# Reading a Nanobody Interface: Greasy Patches, Bare Backbone and Positive Charge

How does a binder hold a surface that offers several kinds of chemistry at once? The target here is the Ada DNA repair metal-binding domain-containing protein from Alphaproteobacteria. The site combines small greasy patches, stretches of exposed backbone that can share hydrogen bonds, and positively charged arginines. A binder has to fill the first, pair with the second and avoid repelling the third.

Target sequence: MLPEADELYASLALRDGRFDGLAFVCVATTGIFCKMTCPARTPLRRNAAFRTTAAECRAAGFRACKRCRPV

The binder is a nanobody, numbered sequentially along the chain shown.

Starting nanobody sequence: EVQLVESGGGLVQPGGSLRLSCAASGFTFSDYAMSWVRQAPGKGLEWVSYIGLKPDGTNYADSVKGRFTISRDNSKNTLYLQMNSLRAEDTASYYCARFSISTLGPDVWGQGTLVTVSS

Predicted structure:
């Protein structure tokens, strides 16, 4: 079970790796999903959602980031 | 009142093209990602395409990739789906949907427009 989205966002913003492999971020502006450690620019909080599997992200219409290659 | 109204559906031969439009009202269109979702007769919902807040932030289901193009015109509050090389399998009601990032899915739907691909 993942913690609240605000905690996940803080971990993403820090790139601290706590949830790498356990969560993915879906970015509304670009339509990509990324590893929690992706080197790309951190999205605004309101444009980020978090899920535990790549399949959930793809089902919602997001594609894998070509930079961090979460799958 | 938040509304999405689709148009442009109809009967088309295999290999043909159609352009669907979705007129949005009652909300700030440019603040929302948008999706097209379809439902073939007697089947469940199938996600078709996504467009993010940035116009090049587009995604497609594998079944339509290379044949369908999603686009948006924020000045006209309109979402589009250009459908080329249509196949019988594309026969469905096509729904425009406003995407909610907080639920990671549609929160407002149109009434749908029927596309029938038949010889």
């Amino acid at each position: 079970m993942l913690p609240e989205a605000d905690e996940l966002y803080a971990s993403l913003a820090l790139r601290d790796g706590r949830f790498d492999g356990l969560a993915f971020v879906c970015v509304a502006t670009t339509g990509i999903f990324c590893k929690m450690t992706c080197p790309a620019r951190t999205p605004l909080r309101r444009n980020a959602a978090f899920r535990t599997t790549a399949a959930e992200c793809r089902a919602a219409g997001f594609r894998a980031c070509k930079r961090c290659r979460p799958v | 009142e938040v509304q999405l109204v689709e148009s442009g559906g109809g009967l088309v031969q295999p290999g043909g093209s159609l352009r669907l439009s979705c007129a949005a009202s009652g909300f700030t269109f440019s603040d929302y990602a948008m999706s097209w979702v379809r439902q073939a007769p007697g089947k469940g919902l199938e996600w078709v395409s996504y467009i993010g807040l940035k116009p090049d932030g587009t995604n497609y289901a594998d079944s339509v990739k290379g044949r369908f193009t999603i686009s948006r015109d924020n000045s006209k509050n309109t979402l589009y789906l250009q459908m080329n090389s249509l196949r019988a399998e594309d026969t469905a009601s096509y729904y425009c949907a406003r995407f909610s990032i907080s639920t990671l899915g549609p929160d407002v739907w149109g009434q749908g427009t029927l596309v029938t691909v038949s010889s």

The structures and outcomes below all come from computer predictions, not from laboratory measurements.

In the starting model, the nanobody's third binding loop (CDR3) brings Phe99, Ile101 and Leu104 to the target's greasy surfaces, among them Cys26, Ala49, Ala60 and Phe62. Its second loop (CDR2) runs along target residues Ala28 to Gly31 and reaches Gly61 and Arg63. Each candidate below changes the current lead, which at first is this starting design.

## Tyrosine in place of Leu104

Can the candidate with tyrosine in place of Leu104 out-bind the current lead?

Prediction: No, it falls far short, and the starting design remains the lead.

Leu104 sits in CDR3, where it packs against the target's Cys26, Arg51, Ala60 and Phe62. With tyrosine, the model finds no placement it trusts, so there are no new contacts to read. A likely reason is polarity: tyrosine brings a hydroxyl group into a mostly greasy pocket.

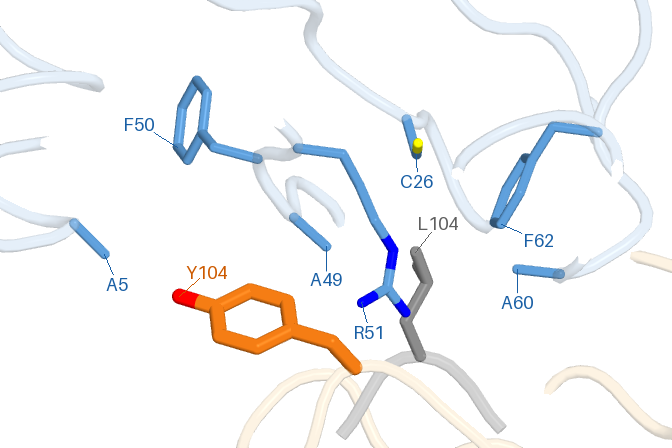
Tyrosine (orange) in place of the binder's Leu104 (gray), with target residues Cys26, Arg51, Ala60 and Phe62 among those in blue. Dashes in these pictures mark polar contacts in a single prediction; the text goes by what most predictions agree on, which may be fewer bonds.

## Serine in place of Phe99

Does the binder hold the target better with serine in place of Phe99?

Prediction: No, much worse; the lead is unchanged.

Phe99, also in CDR3, lays its aromatic ring against the target's Ala60 and Phe62. The serine candidate has no reliable predicted pose. Serine is small and polar, so it probably cannot replace the greasy surface that the ring supplies.

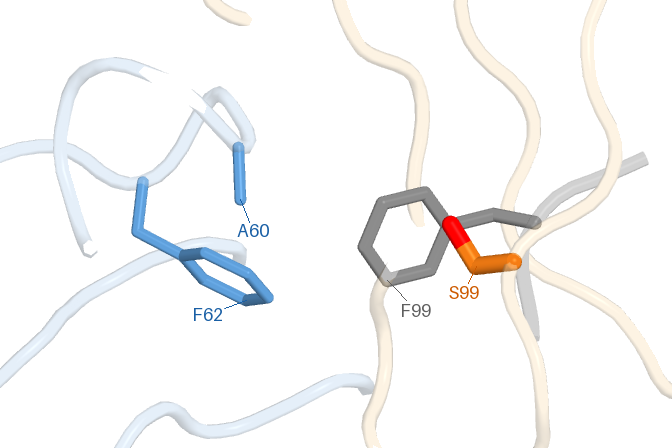
Serine in place of the binder's Phe99, beside target residues Ala60 and Phe62.

## Methionine in place of Gly57, arginine in place of Asn59, methionine in place of Leu104

Up, down or flat: where does predicted binding go after these three replacements together?

Prediction: Down, by a large margin. None of the three is carried forward.

In the lead, CDR2 residue Gly57 only grazes the target's Thr29 and Thr30. Asn59, nearby, does more: its side chain hydrogen-bonds to the backbone of Gly31 and Gly61 and to Arg63, and it packs on Gly61 and Arg63. Leu104 fills the greasy pocket. The triple candidate yields no dependable pose. Arginine near the target's Arg63 could add charge repulsion, but with three replacements made at once, the blame cannot be assigned.

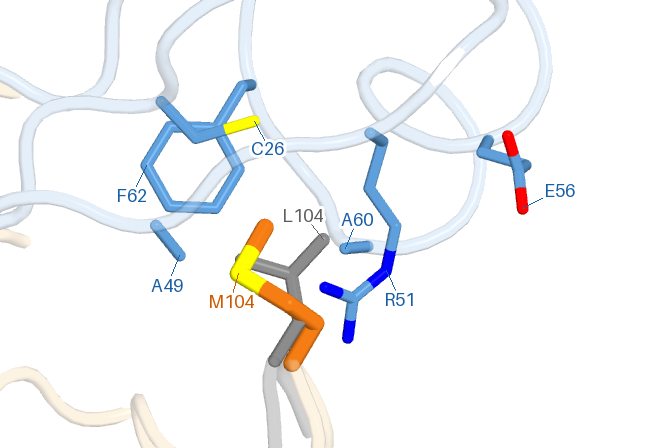
Methionine in place of the binder's Leu104, laid onto the earlier design's pose, near target residues Cys26, Arg51, Ala60 and Phe62.

## Valine in place of Leu104

Does the candidate with valine in place of Leu104 lose affinity for the target?

Prediction: Yes, affinity is lost, and Leu104 stays.

Valine is as greasy as leucine, so polarity is not the issue here. It is smaller, though, and may leave the pocket formed by the target's Cys26, Arg51, Ala60 and Phe62 underfilled. That remains an inference, because the model offers no trustworthy pose to inspect.

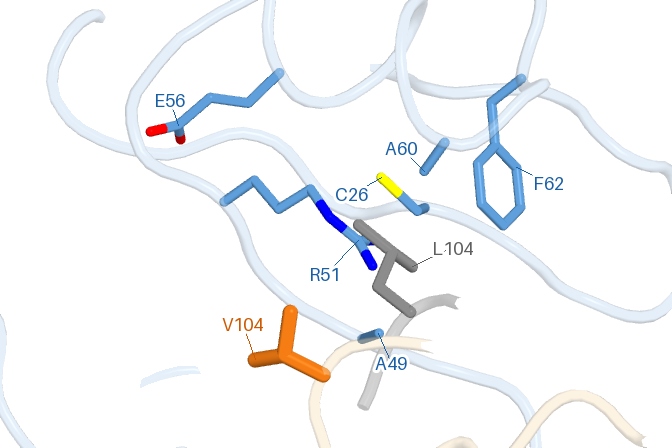
Valine in place of the binder's Leu104, near target residues Cys26, Arg51, Ala60 and Phe62.

## Tyrosine in place of Asn59

Would you keep the candidate with tyrosine in place of Asn59, or drop it?

Prediction: Drop it; binding suffers badly. Asn59 stays in the lead.

The compact side chain of Asn59 makes hydrogen bonds to the backbone of the target's Gly31 and Gly61, and another to Arg63. With tyrosine, the pose becomes too uncertain to interpret. Tyrosine is much bulkier and lacks asparagine's amide group, so it is unlikely to reproduce that set of bonds.

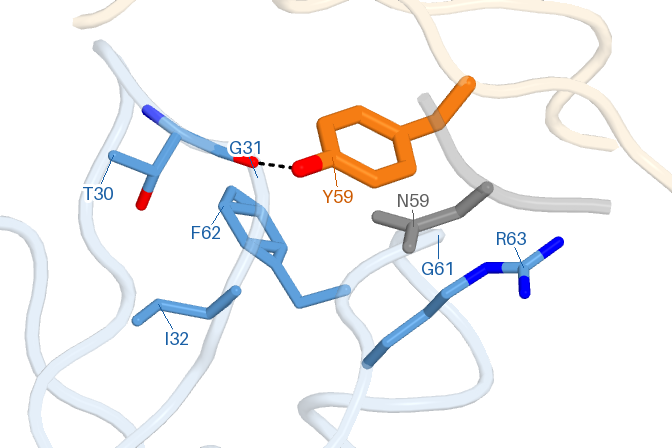
Tyrosine in place of the binder's Asn59, near target residues Gly31, Gly61 and Arg63.

## Aspartate in place of Gly57

Can the candidate with aspartate in place of Gly57 out-bind the current lead?

Prediction: No, it falls well short, so glycine remains.

Gly57 has no side chain and makes only slight contact with the target's Thr29 and Thr30. Aspartate adds both bulk and a negative charge at this close approach. The added size may simply not fit, though the model gives no firm pose that would show a clash.

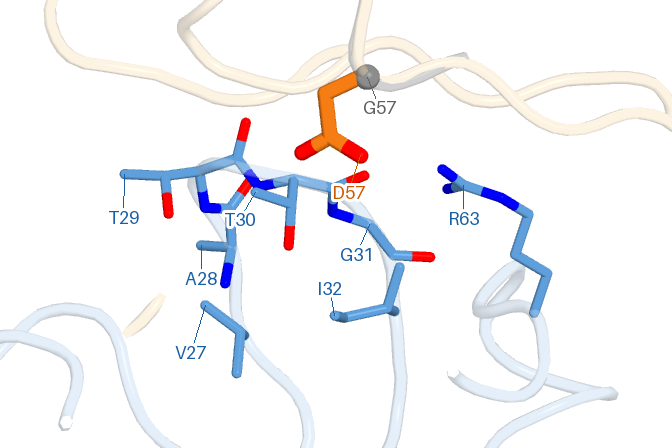
Aspartate in place of the binder's Gly57, laid onto the earlier design's pose, near target residues Thr29 and Thr30.

## Valine in place of Leu53

Does the binder hold the target better with valine in place of Leu53?

Prediction: No, worse; Leu53 is retained.

Leu53 lies in CDR2. Its backbone pairs with the backbone of the target's Thr29, while its side chain packs on the same residue. Valine could still offer a backbone, but its side chain is smaller, and reduced greasy contact may account for the loss. The predicted pose is not secure enough to confirm this.

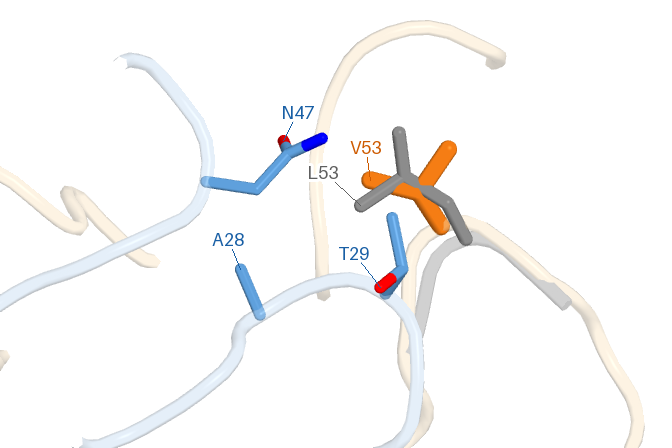
Valine in place of the binder's Leu53, near target residues Ala28, Thr29 and Asn47.

## Histidine in place of Leu104

Up, down or flat: where does predicted binding go with histidine in place of Leu104?

Prediction: Down, and far down. Leucine holds its place.

The pocket around Leu104 is lined by the target's Cys26, Ala60 and Phe62, with Arg51 at hand. Histidine has a ring, but a polar one, which probably suits these greasy neighbors poorly. Once more, no pose is solid enough to show replacement contacts.

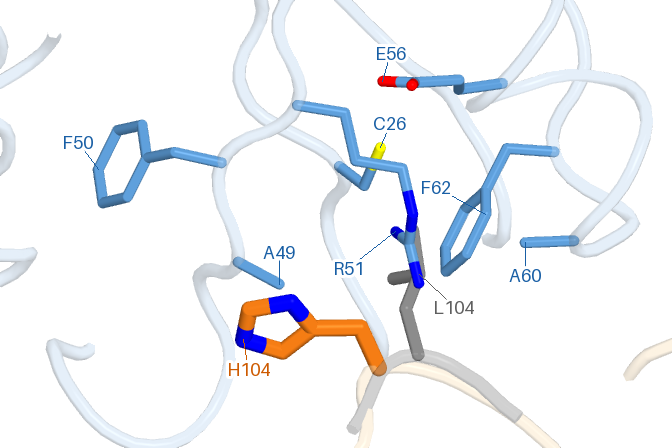
Histidine in place of the binder's Leu104, near target residues Cys26, Arg51, Ala60 and Phe62.

## Isoleucine in place of Leu53

Does the candidate with isoleucine in place of Leu53 lose affinity for the target?

Prediction: No, it gains affinity. Ile53 is carried forward in a new lead.

Leu53 paired with and packed on the target's Thr29 alone. Ile53 keeps both interactions and extends them to Ala28, with backbone hydrogen bonds and side-chain packing at both residues. Isoleucine has the same size and greasiness as leucine but a different shape, which may let it cover more of this strip.

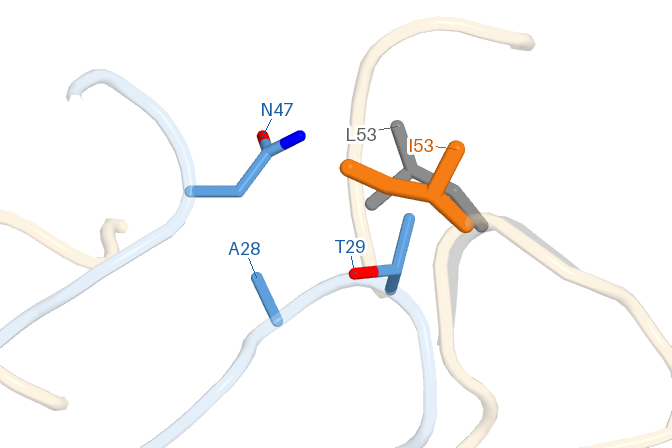
Isoleucine in place of the binder's Leu53, near target residues Ala28, Thr29 and Asn47.

## Asparagine in place of Thr58

Would you keep the candidate with asparagine in place of Thr58, or drop it?

Prediction: Drop it; binding suffers severely. The lead with Ile53 stands.

Thr58, in CDR2, uses its backbone to hydrogen-bond to the target's Arg63. Asparagine has a backbone too, so that contact does not explain the size of the drop. The candidate's pose is unreliable, and the cause stays open.

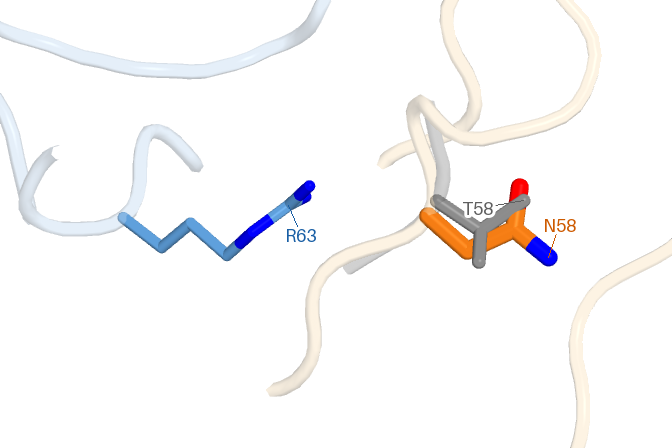
Asparagine in place of the binder's Thr58, near target residue Arg63.

## Glycine in place of Thr103

Can the candidate with glycine in place of Thr103 out-bind the current lead?

Prediction: No, it falls far short, and Thr103 stays.

This CDR3 residue also works through its backbone, which hydrogen-bonds to the target's Arg51. Glycine could in principle offer the same backbone contact, so the loss is again unexplained by the interactions seen in the lead. No confident arrangement emerges for the candidate.

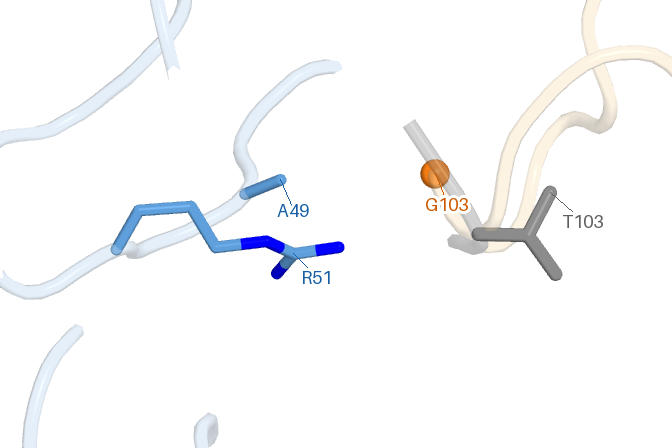
Glycine in place of the binder's Thr103, laid onto the earlier design's pose, near target residues Ala49 and Arg51.

## Alanine in place of Ile53

Does the binder hold the target better with alanine in place of Ile53?

Prediction: No, far worse; Ile53 remains.

Ile53 pairs through its backbone with the target's Ala28 and Thr29 and packs on both. Alanine keeps a backbone but gives up most of the greasy side chain. That loss of size is the probable cause, although the model cannot settle on a pose to prove the point.

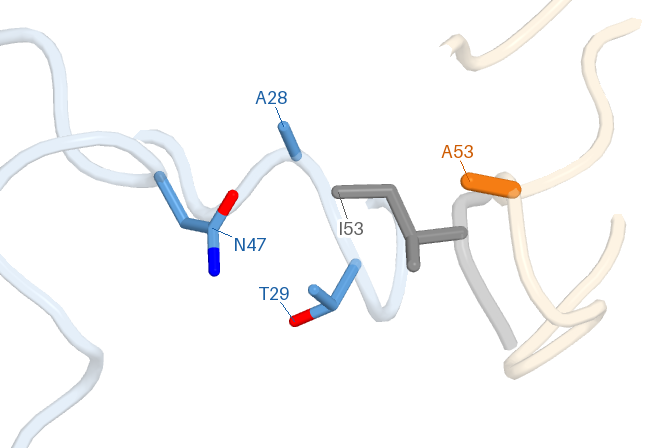
Alanine in place of the binder's Ile53, near target residues Ala28, Thr29 and Asn47.

## Threonine in place of Tyr50

Up, down or flat: where does predicted binding go with threonine in place of Tyr50?

Prediction: Down. Tyr50 stays in the lead.

Tyr50, in CDR2, hydrogen-bonds through its side chain to the backbone of the target's Ala28 and packs on Gly31 and Phe62. Threonine only brushes Gly61. Elsewhere, the binder's Ile101 gains packing on Cys26 and Phe62, and Leu104 gains Ala49. Those gains seem not to make up for swapping a large side chain for a small one.

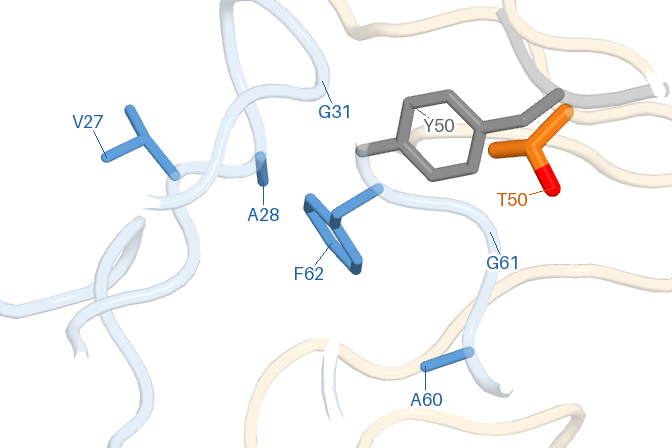
Threonine in place of the binder's Tyr50, near target residues Ala28, Gly31, Gly61 and Phe62.

## Valine in place of Ile101

Does the candidate with valine in place of Ile101 lose affinity for the target?

Prediction: No, affinity is preserved. With no gain to bank, the lead keeps Ile101.

Ile101, in CDR3, packs on the target's Ala28, Asn47, Ala48 and Ala49. Valine loses Ala28 but holds the other three. The two side chains are both greasy and differ little in size, which plausibly explains the even result.

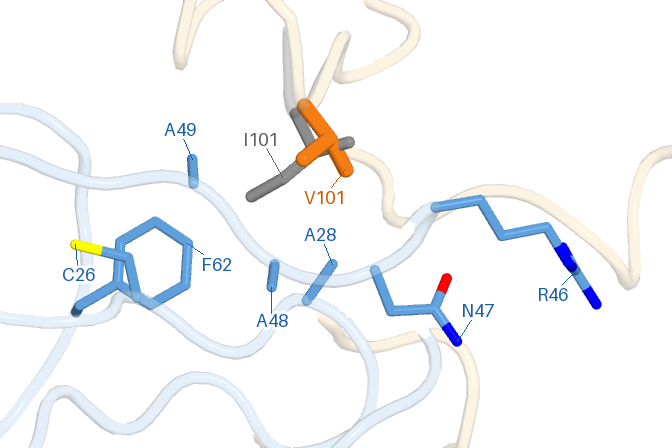
Valine in place of the binder's Ile101, near target residues Ala28, Asn47, Ala48 and Ala49.

## Phenylalanine in place of Tyr50

Would you keep the candidate with phenylalanine in place of Tyr50, or drop it?

Prediction: Keep it; binding improves. Phe50 joins Ile53 in the new lead.

Phenylalanine is tyrosine without the hydroxyl. The side-chain hydrogen bond to the backbone of the target's Ala28 disappears, while packing on Gly31 and Phe62 survives. The binder's Thr103 also loses its backbone bond to Arg51. Since binding is still predicted to improve, the hydroxyl may have cost more to bury than its bond returned.

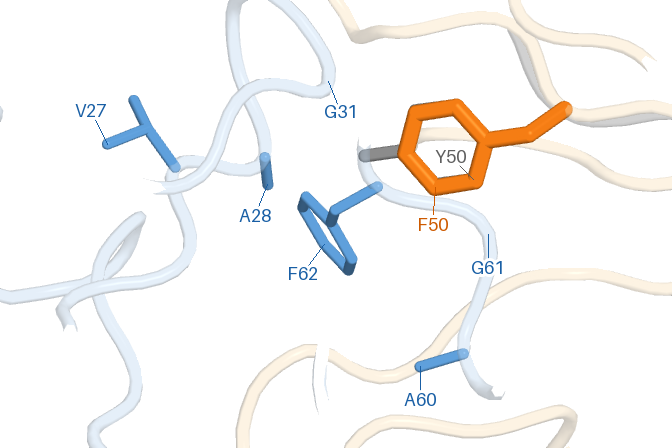
Phenylalanine in place of the binder's Tyr50, near target residues Ala28, Gly31 and Phe62.

## Phenylalanine in place of Leu104

Can the candidate with phenylalanine in place of Leu104 out-bind the current lead?

Prediction: Yes, it can. Phe104 is carried forward alongside Ile53 and Phe50.

Phe104 keeps every packing contact of Leu104, with the target's Cys26, Arg51, Ala60 and Phe62, and adds Ala49. The side chain is larger than leucine and has no polar group, so it probably fills this greasy pocket more completely.

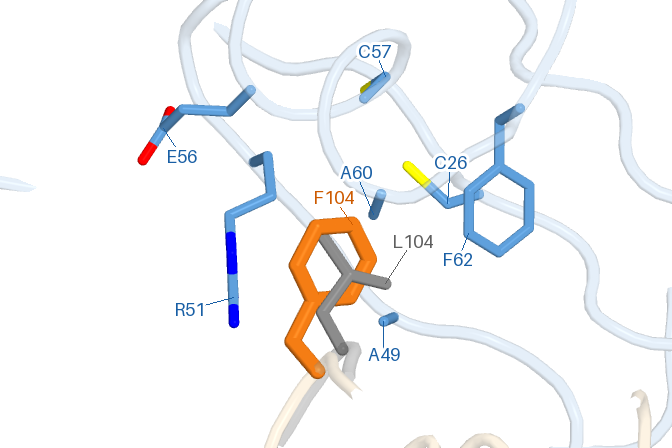
Phenylalanine in place of the binder's Leu104, near target residues Cys26, Ala49, Arg51, Ala60 and Phe62.

## Glutamine in place of Lys54

Does the binder hold the target better with glutamine in place of Lys54?

Prediction: No, about the same. The lead keeps Lys54.

Lys54, in CDR2, pairs backbone to backbone with the target's Thr29 and packs on it. Glutamine does exactly the same. Lysine's positive charge has no partner in the modelled contacts, so losing it probably matters little.

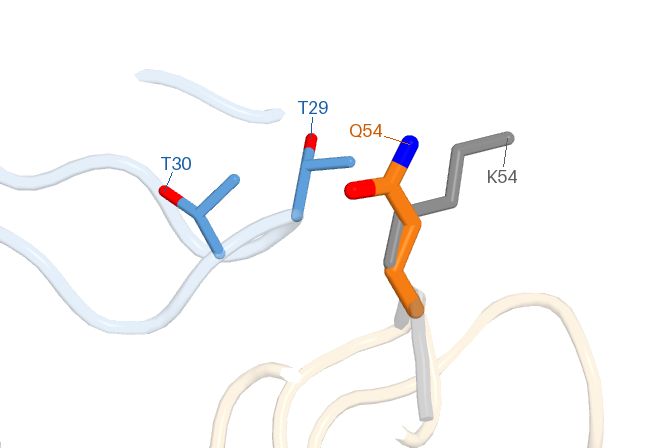
Glutamine in place of the binder's Lys54, near target residues Thr29 and Thr30.

## Glutamine in place of Phe50, serine in place of Gly52, proline in place of Ser102

Up, down or flat: where does predicted binding go after these three replacements together?

Prediction: Up. All three are carried forward with Ile53 and Phe104.

Phe50 had packed on the target's Gly31, Gly61 and Phe62; Gln50 instead hydrogen-bonds through its side chain to the backbone of Ala60. Gly52 had only skimmed Ala28 and Thr29; Ser52 bonds to the backbone of Thr29 and packs on Thr30. Residue 102 has no lasting contact before or after. There are losses as well: Ile53 gives up its backbone bond to Thr29, and Asn59 its bonds to Gly31 and Arg63. The new polar contacts may outweigh these, but the gain belongs to the set, not to any one replacement.

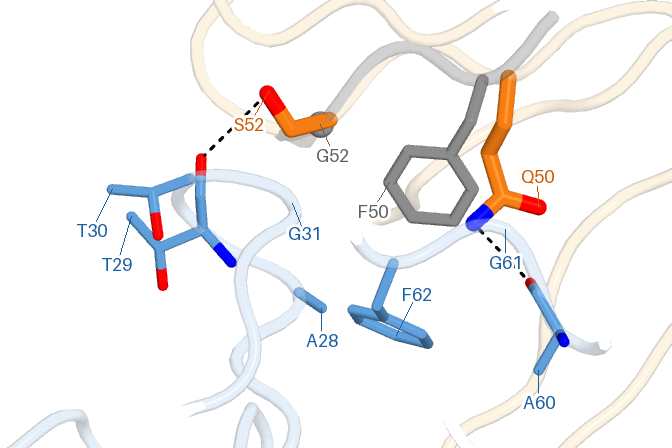
Glutamine in place of the binder's Phe50 and serine in place of Gly52, near target residues Thr29, Thr30, Ala60 and Gly61.

## The best design overall

This last lead is the best of the series, with a large predicted improvement over the start. It carries Gln50, Ser52, Ile53, Pro102 and Phe104.

Final nanobody sequence: EVQLVESGGGLVQPGGSLRLSCAASGFTFSDYAMSWVRQAPGKGLEWVSQISIKPDGTNYADSVKGRFTISRDNSKNTLYLQMNSLRAEDTASYYCARFSIPTFGPDVWGQGTLVTVSS

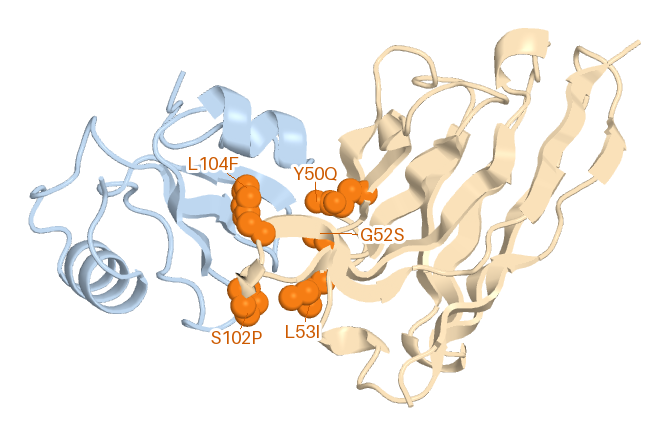
The whole final complex, with the target in pale blue, the binder in pale orange and the side chains that differ from the start as orange spheres.

## What this target wants from a binder

The predictions favor a greasy CDR3. Position 104 does best with a large, wholly nonpolar side chain: phenylalanine beats leucine, while smaller valine and polar tyrosine and histidine lose. Methionine was tried only in a group, so its own effect is unknown. Phe99 covers Ala60 and Phe62, and serine is a poor substitute. Position 101 accepts isoleucine or valine against the target's alanines.

In CDR2, position 53 favors isoleucine over leucine, with valine and alanine both losing. Position 54 tolerates lysine or glutamine, since the backbone does much of the work. Asn59 is best left alone, even though the final model retains only its bond to the backbone of Gly61. Position 57 favors glycine.

Position 50 is subtler. Phenylalanine improves on tyrosine and threonine falls short, but glutamine arrived with Ser52 and Pro102, so its separate value is unresolved. Changes at Thr58 and Thr103 are predicted to be costly for reasons the contacts do not reveal.

Charge deserves care beside the target's arginines. In the final model, the binder's Asp31 forms a salt bridge with Arg46, a sensible contact to preserve, though no candidate tests it. Overall, the predictions favor filling the greasy pocket, pairing with the exposed backbone, and avoiding polar groups in the pocket or added bulk where CDR2 runs close.